# Reading the binding site of a FadR/GntR regulator, swap by swap

An isoleucine on one of the target's helices sits at the heart of this site, where side chains from all three helices of a 77-residue minibinder converge. The target is a FadR/GntR family transcriptional regulator from Megamonas.

Target sequence: MVDKAIFKEIGSKSVVEKIVDNIVNAIIEGELKPGDKIPTETQLCETMNVGRNSVREAIKILVAYGVLIIKRAEGTFVSKGYNNKMLYPVLYGIILQENAANQVIELRKILDDGVLHLVIEKMRYKYELEPARKIIEDLRVDIEKNGADAKKIFAADIAFHNALLEITENDLLRGIGSYVNQITKKTRIEAIRKFIENDDVARFFKLHEEVLDILESKSVEKIDDAIKEHYIYWSTVK

Starting binder: SENFAEVILEFHVDQDFDEQDFEFLVFFIDELLRLVEEKNPSGKKKYLREVRMYAEKYKAIAEKKLEEKREERRRRQ

The structures here are predictions, and every verdict on binding is computed from them rather than measured.

That central residue is target I95, part of a hydrophobic patch with L91, Y92, I94 and L96. Binder helix 1 runs from this patch across to target Y179, I183 and K186. Helix 2 covers the patch and extends toward target Y88 and A64, while helix 3 meets the loop after target L96. Each mutant is compared with the template, meaning the best design so far.

## Helices 1 and 2 around the hydrophobic patch

F4->M changes a binder helix 1 phenylalanine that rests against target I94, I95, A100, A101 and V104. The mutant ranks better and becomes the template. Methionine keeps target I94, A100 and A101, gives up I95 and V104, and reaches I183. A flexible chain probably fits this hydrophobic pocket more comfortably than a rigid ring.

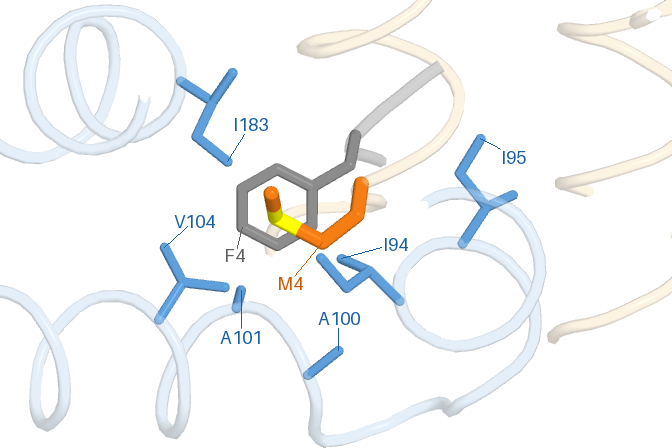
Binder F4->M among target I94, I95, A100, A101, V104 and I183, with the old side chain gray, the new one orange and target residues blue. Throughout, dashed lines are the polar contacts of just the one model drawn; some don't hold up in repeat predictions, and the text doesn't count them.

On binder helix 2, L32->W replaces a leucine nestled against target Y92, I95 and L96. Predicted binding is far weaker, so leucine stays. The mutant cannot be placed reliably on the target, leaving no new contacts to interpret. Plausibly, the indole is too large for this central spot and keeps the surfaces apart.

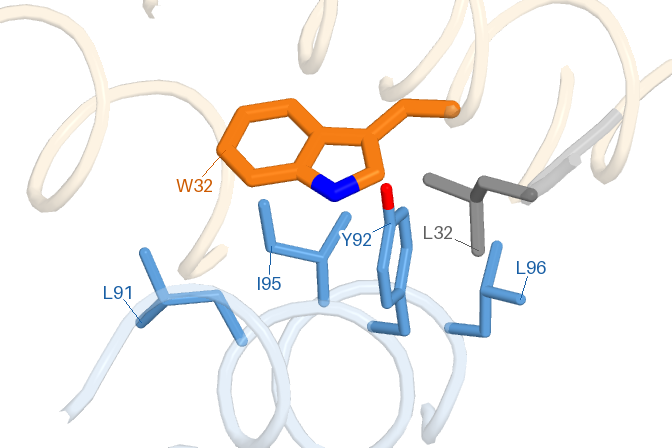
Binder L32->W beside target L91, Y92, I95 and L96.

Binder A5, on helix 1, only grazes target I95, and A5->Y puts a large aromatic there. This ranks worse than the template. Tyrosine does make fuller contact with target I95, but its bulk may disturb how the neighboring binder side chains settle around that residue.

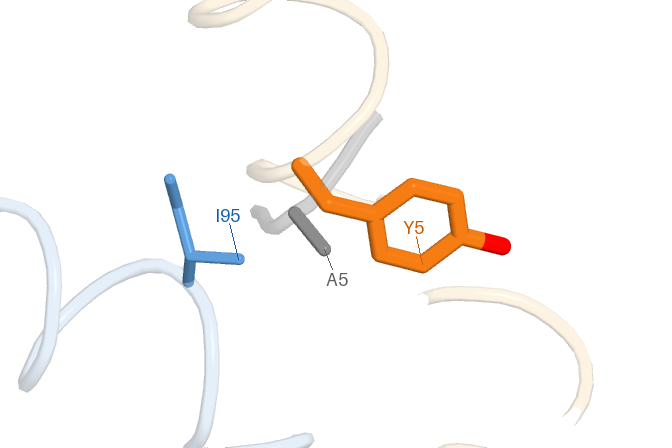
Binder A5->Y next to target I95.

L25->K brings a positive charge to binder helix 2, where the leucine makes only glancing contact with target Y88. The swap is predicted to diminish binding. Lysine forms a hydrogen bond to that tyrosine, which perhaps fails to repay the cost of drawing a charged group partly out of water.

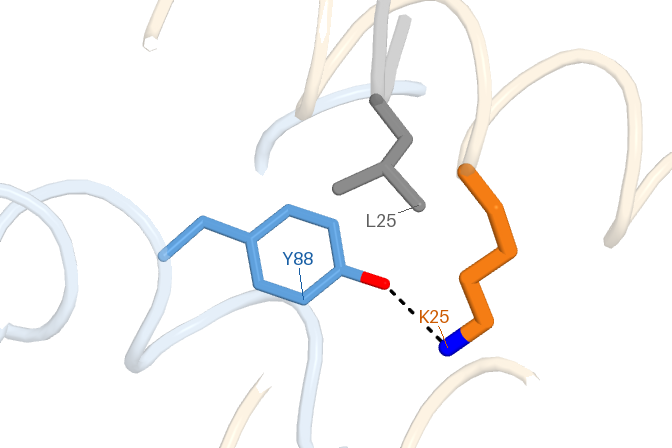
Binder L25->K next to target Y88.

A5->I puts a branched aliphatic side chain in place of the binder alanine that skims target I95. Predicted binding is weaker. Like tyrosine, isoleucine presses against target I95, but binder I8 loses contact with target I94, and binder F28 loses its backbone hydrogen bond to target Y92. Both larger residues fare worse, suggesting that this position has little room to spare. The template keeps alanine.

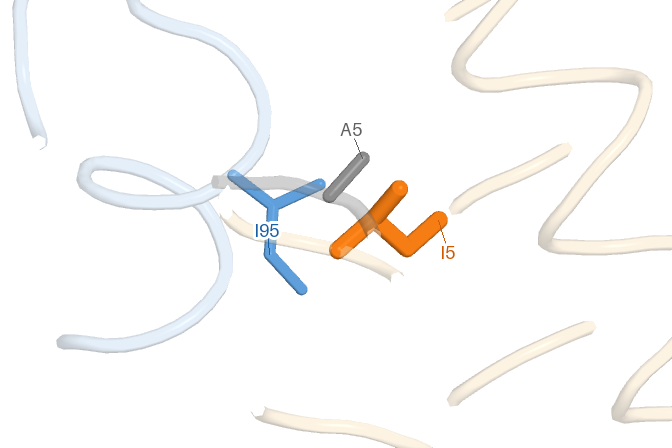
Binder A5->I next to target I95.

## Helix 1 and the binder's loops

V7->F enlarges a binder helix 1 valine that lies against target I183 and K186. The mutant ranks worse. The ring touches target K186 and T187 but leaves I183. Elsewhere, binder E10 gains a salt bridge to target K186, and binder H12 loses its hydrogen bond to target Y88. The likely reading is that the ring cannot occupy valine's niche and nudges the helix.

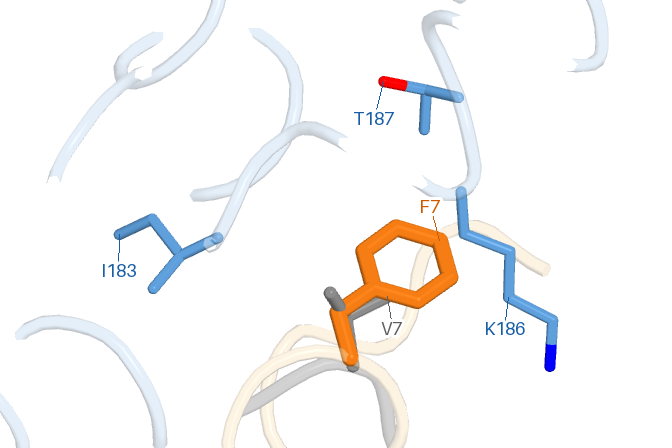
Binder V7->F with target I183, K186 and T187.

The neighboring binder residue, E6, forms a salt bridge with target K186, and E6->Y trades its acid for a neutral aromatic. Binding is predicted to weaken, so glutamate remains. Tyrosine leans on the same lysine and hydrogen-bonds to it, apparently a poor substitute for an opposite charge.

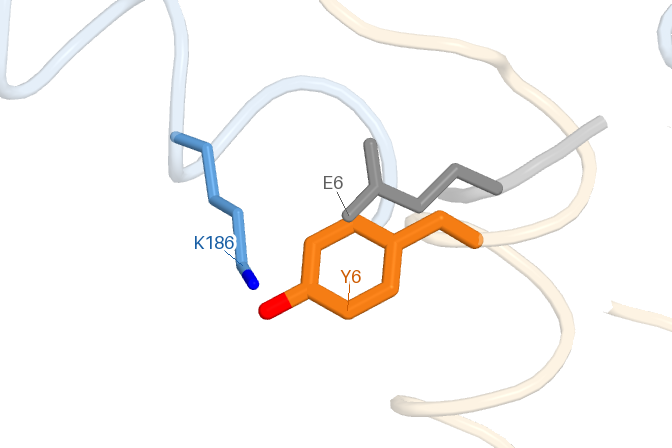
Binder E6->Y next to target K186.

N40->D adds a negative charge in a binder loop, where the asparagine has no lasting contact with the target. The ranking is about the same, and the swap is not kept. Aspartate finds no steady partner either, which probably explains the indifference.

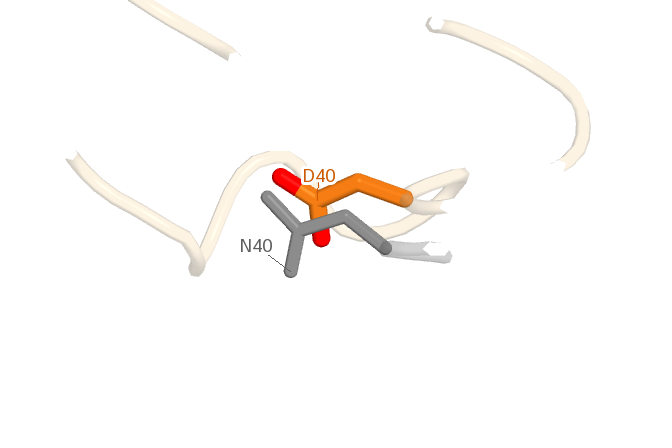
Binder N40->D, with no target residue near enough to draw.

E2->Q removes a charge from the binder's N-terminal loop, where the glutamate lies along target K186 and T187. Predicted binding is essentially unchanged, and the template stays. Glutamine has nearly the same shape and touches the same residues, so the charge seems to contribute little here.

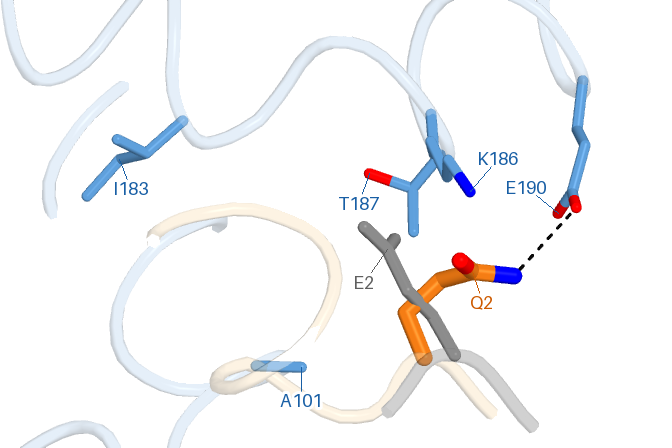
Binder E2->Q near target A101, I183, K186, T187 and E190.

M4->I revisits the pocket where the binder's methionine meets target I94, A100, A101 and I183. It ranks about level with the template, which keeps methionine. Isoleucine exchanges target I183 for V104. Binder E2 gains a salt bridge to target K186, while binder I8 loses target I94 and binder F28 loses its backbone hydrogen bond to target Y92. Either medium-sized aliphatic residue seems to suit the pocket, whether or not it reaches target I183.

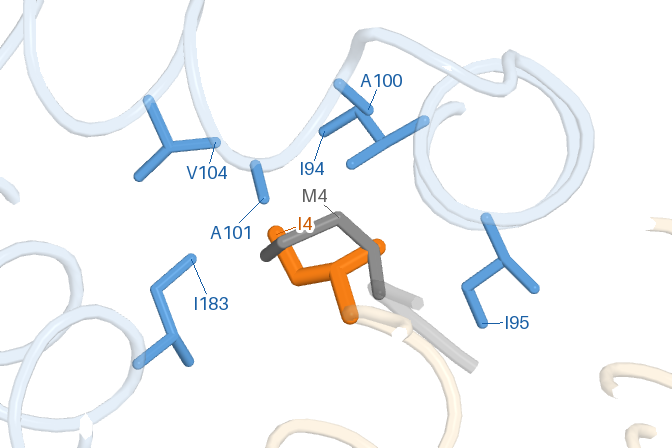
Binder M4->I among target I94, I95, A100, A101, V104 and I183.

V7->D places an acid where the binder's valine contacts target I183 and K186. Predicted binding holds about steady, and valine is retained. Aspartate preserves both contacts and adds a hydrogen bond to the backbone of target K186. Binder M4 shifts from target A100 to V104, and binder Q20 settles against target I70. Taken with the phenylalanine mutant, this suggests that compactness matters more than hydrophobicity at binder position 7.

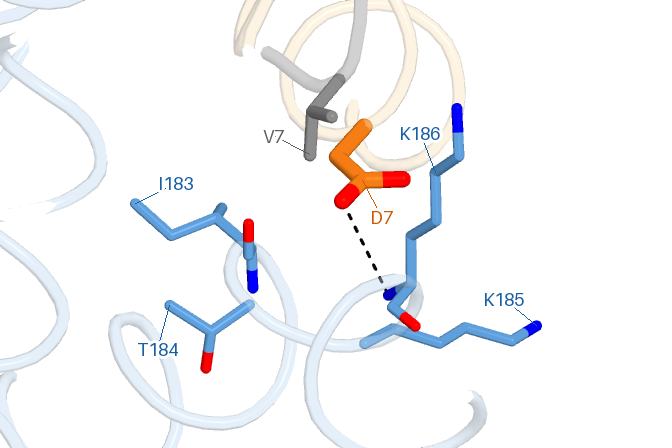
Binder V7->D with target I183, T184, K185 and K186.

With M4->W, an indole replaces the binder methionine that touches target I94, A100, A101 and I183. This mutant ranks far worse. Tryptophan contacts target I94, A100, A101 and V104, just as isoleucine does, so its partners alone do not explain the drop. Size and shape are the likelier cause: methionine and isoleucine do best, phenylalanine trails, and the largest ring is heavily penalized.

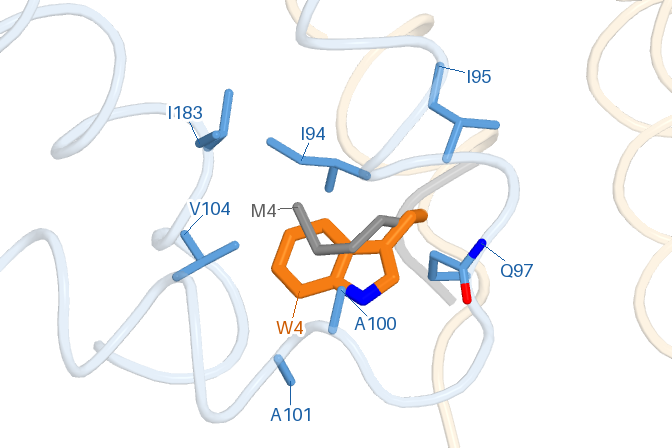
Binder M4->W among target I94, I95, Q97, A100, A101, V104 and I183.

## The flanks of the interface

Q20->F sits early in binder helix 2, where the glutamine just brushes target V63 and I70. The swap is predicted to boost binding and joins M4 in the template. The ring rests on target I70, a strand residue, and probably covers that nonpolar side chain better than an amide can. The gain comes even though binder R76 now lies near the like-charged target R72.

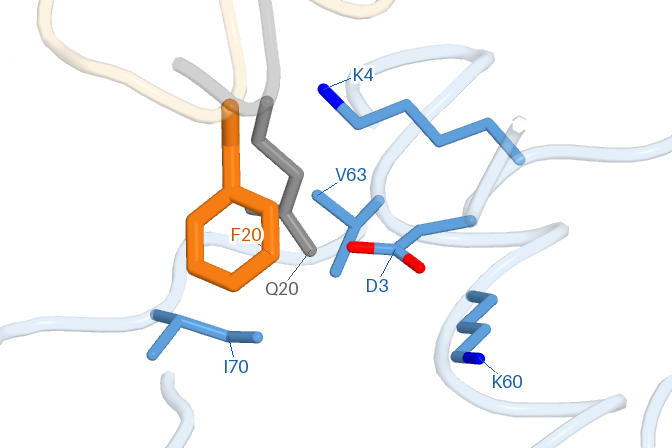
Binder Q20->F near target D3, K4, K60, V63 and I70.

On binder helix 3, Y47->N shortens a tyrosine that hydrogen-bonds to the backbone of target I95 and lies across L96, Q97 and E98. Predicted binding is weaker, and tyrosine stays. Asparagine touches only target E98, while binder M4 picks up target V104. Although asparagine can form hydrogen bonds, it appears too short to reach that backbone or cover the loop.

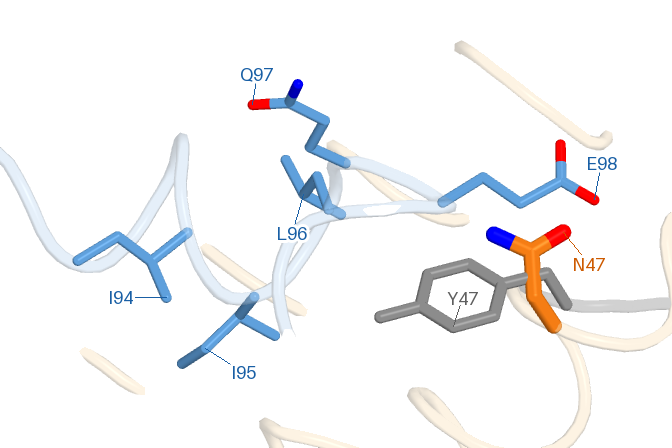
Binder Y47->N beside target I94, I95, L96, Q97 and E98.

F24->S removes a binder helix 2 ring that, in the current template, contacts target A64 and Y88. The mutant ranks better and is carried forward. Serine keeps only target A64, but its neighbors gain: binder E19 forms a salt bridge with target R72, binder F20 lies against the same arginine, and binder F27 meets target I61. Binder R76 is no longer close to target R72, and binder H12 loses its hydrogen bond to target Y88. Removing bulk may let this end of the helix seat more favorably.

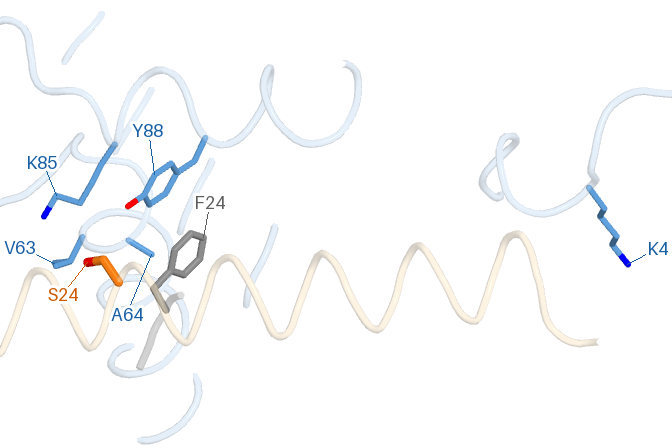
Binder F24->S near target K4, V63, A64, K85 and Y88.

E2->N alters the binder's N-terminal loop, whose glutamate now touches target A101, K186 and T187 and forms a salt bridge with the lysine. The ranking hardly moves, and the template is unchanged. Asparagine retains only target T187, so the lost interactions seem to be worth little, perhaps because a chain end is mobile and exposed to water.

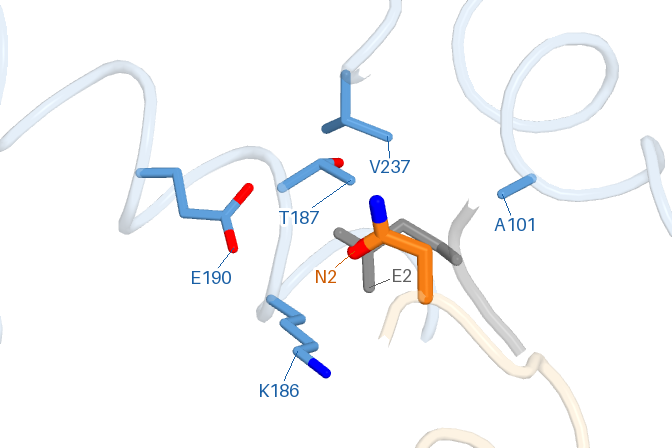
Binder E2->N near target A101, K186, T187, E190 and V237.

## The whole interface

The best design overall carries F4->M + Q20->F + F24->S. It ranks far better than the start, and its interface is predicted with confidence.

Final binder: SENMAEVILEFHVDQDFDEFDFESLVFFIDELLRLVEEKNPSGKKKYLREVRMYAEKYKAIAEKKLEEKREERRRRQ

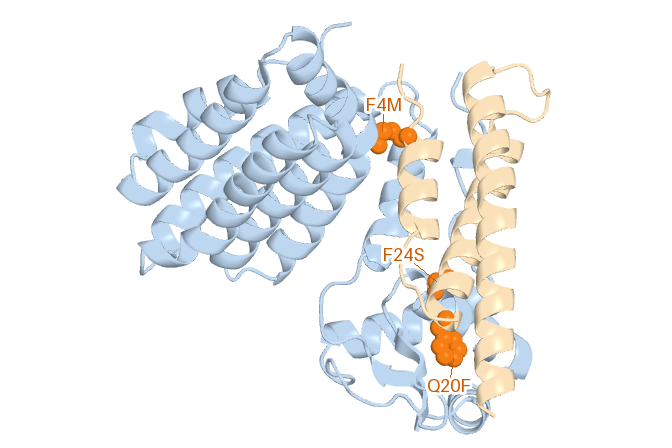
The final complex, with the target pale blue, the binder pale orange and side chains that differ from the start as orange spheres.

The predictions favor a closely fitted hydrophobic core over target L91, Y92, I95 and L96. Binder I8, F28, L32, L35 and V51 supply it, though only L32 among them is varied here. Beside that core, binder position 4 prefers a medium aliphatic residue such as methionine or isoleucine, position 5 does best as alanine, and position 7 should stay compact. Binder F11 and H12 cover target Y179, but their contribution is untested.

Farther out, the predictions favor an acid at binder position 6 to pair with target K186, and tyrosine at binder position 47 to reach the backbone of target I95. On binder helix 2, they favor phenylalanine at position 20, against target I70, together with a small residue at position 24, opposite target A64. Binder positions 2 and 40 tolerate the polar swaps tried.

The binder changes to avoid are tryptophan at position 4 or 32, extra bulk at 5 or 7, and lysine at 25. Several mutants gain a contact yet have weaker predicted binding, so judge each side chain by how well it lets the rest of its helix sit on the target.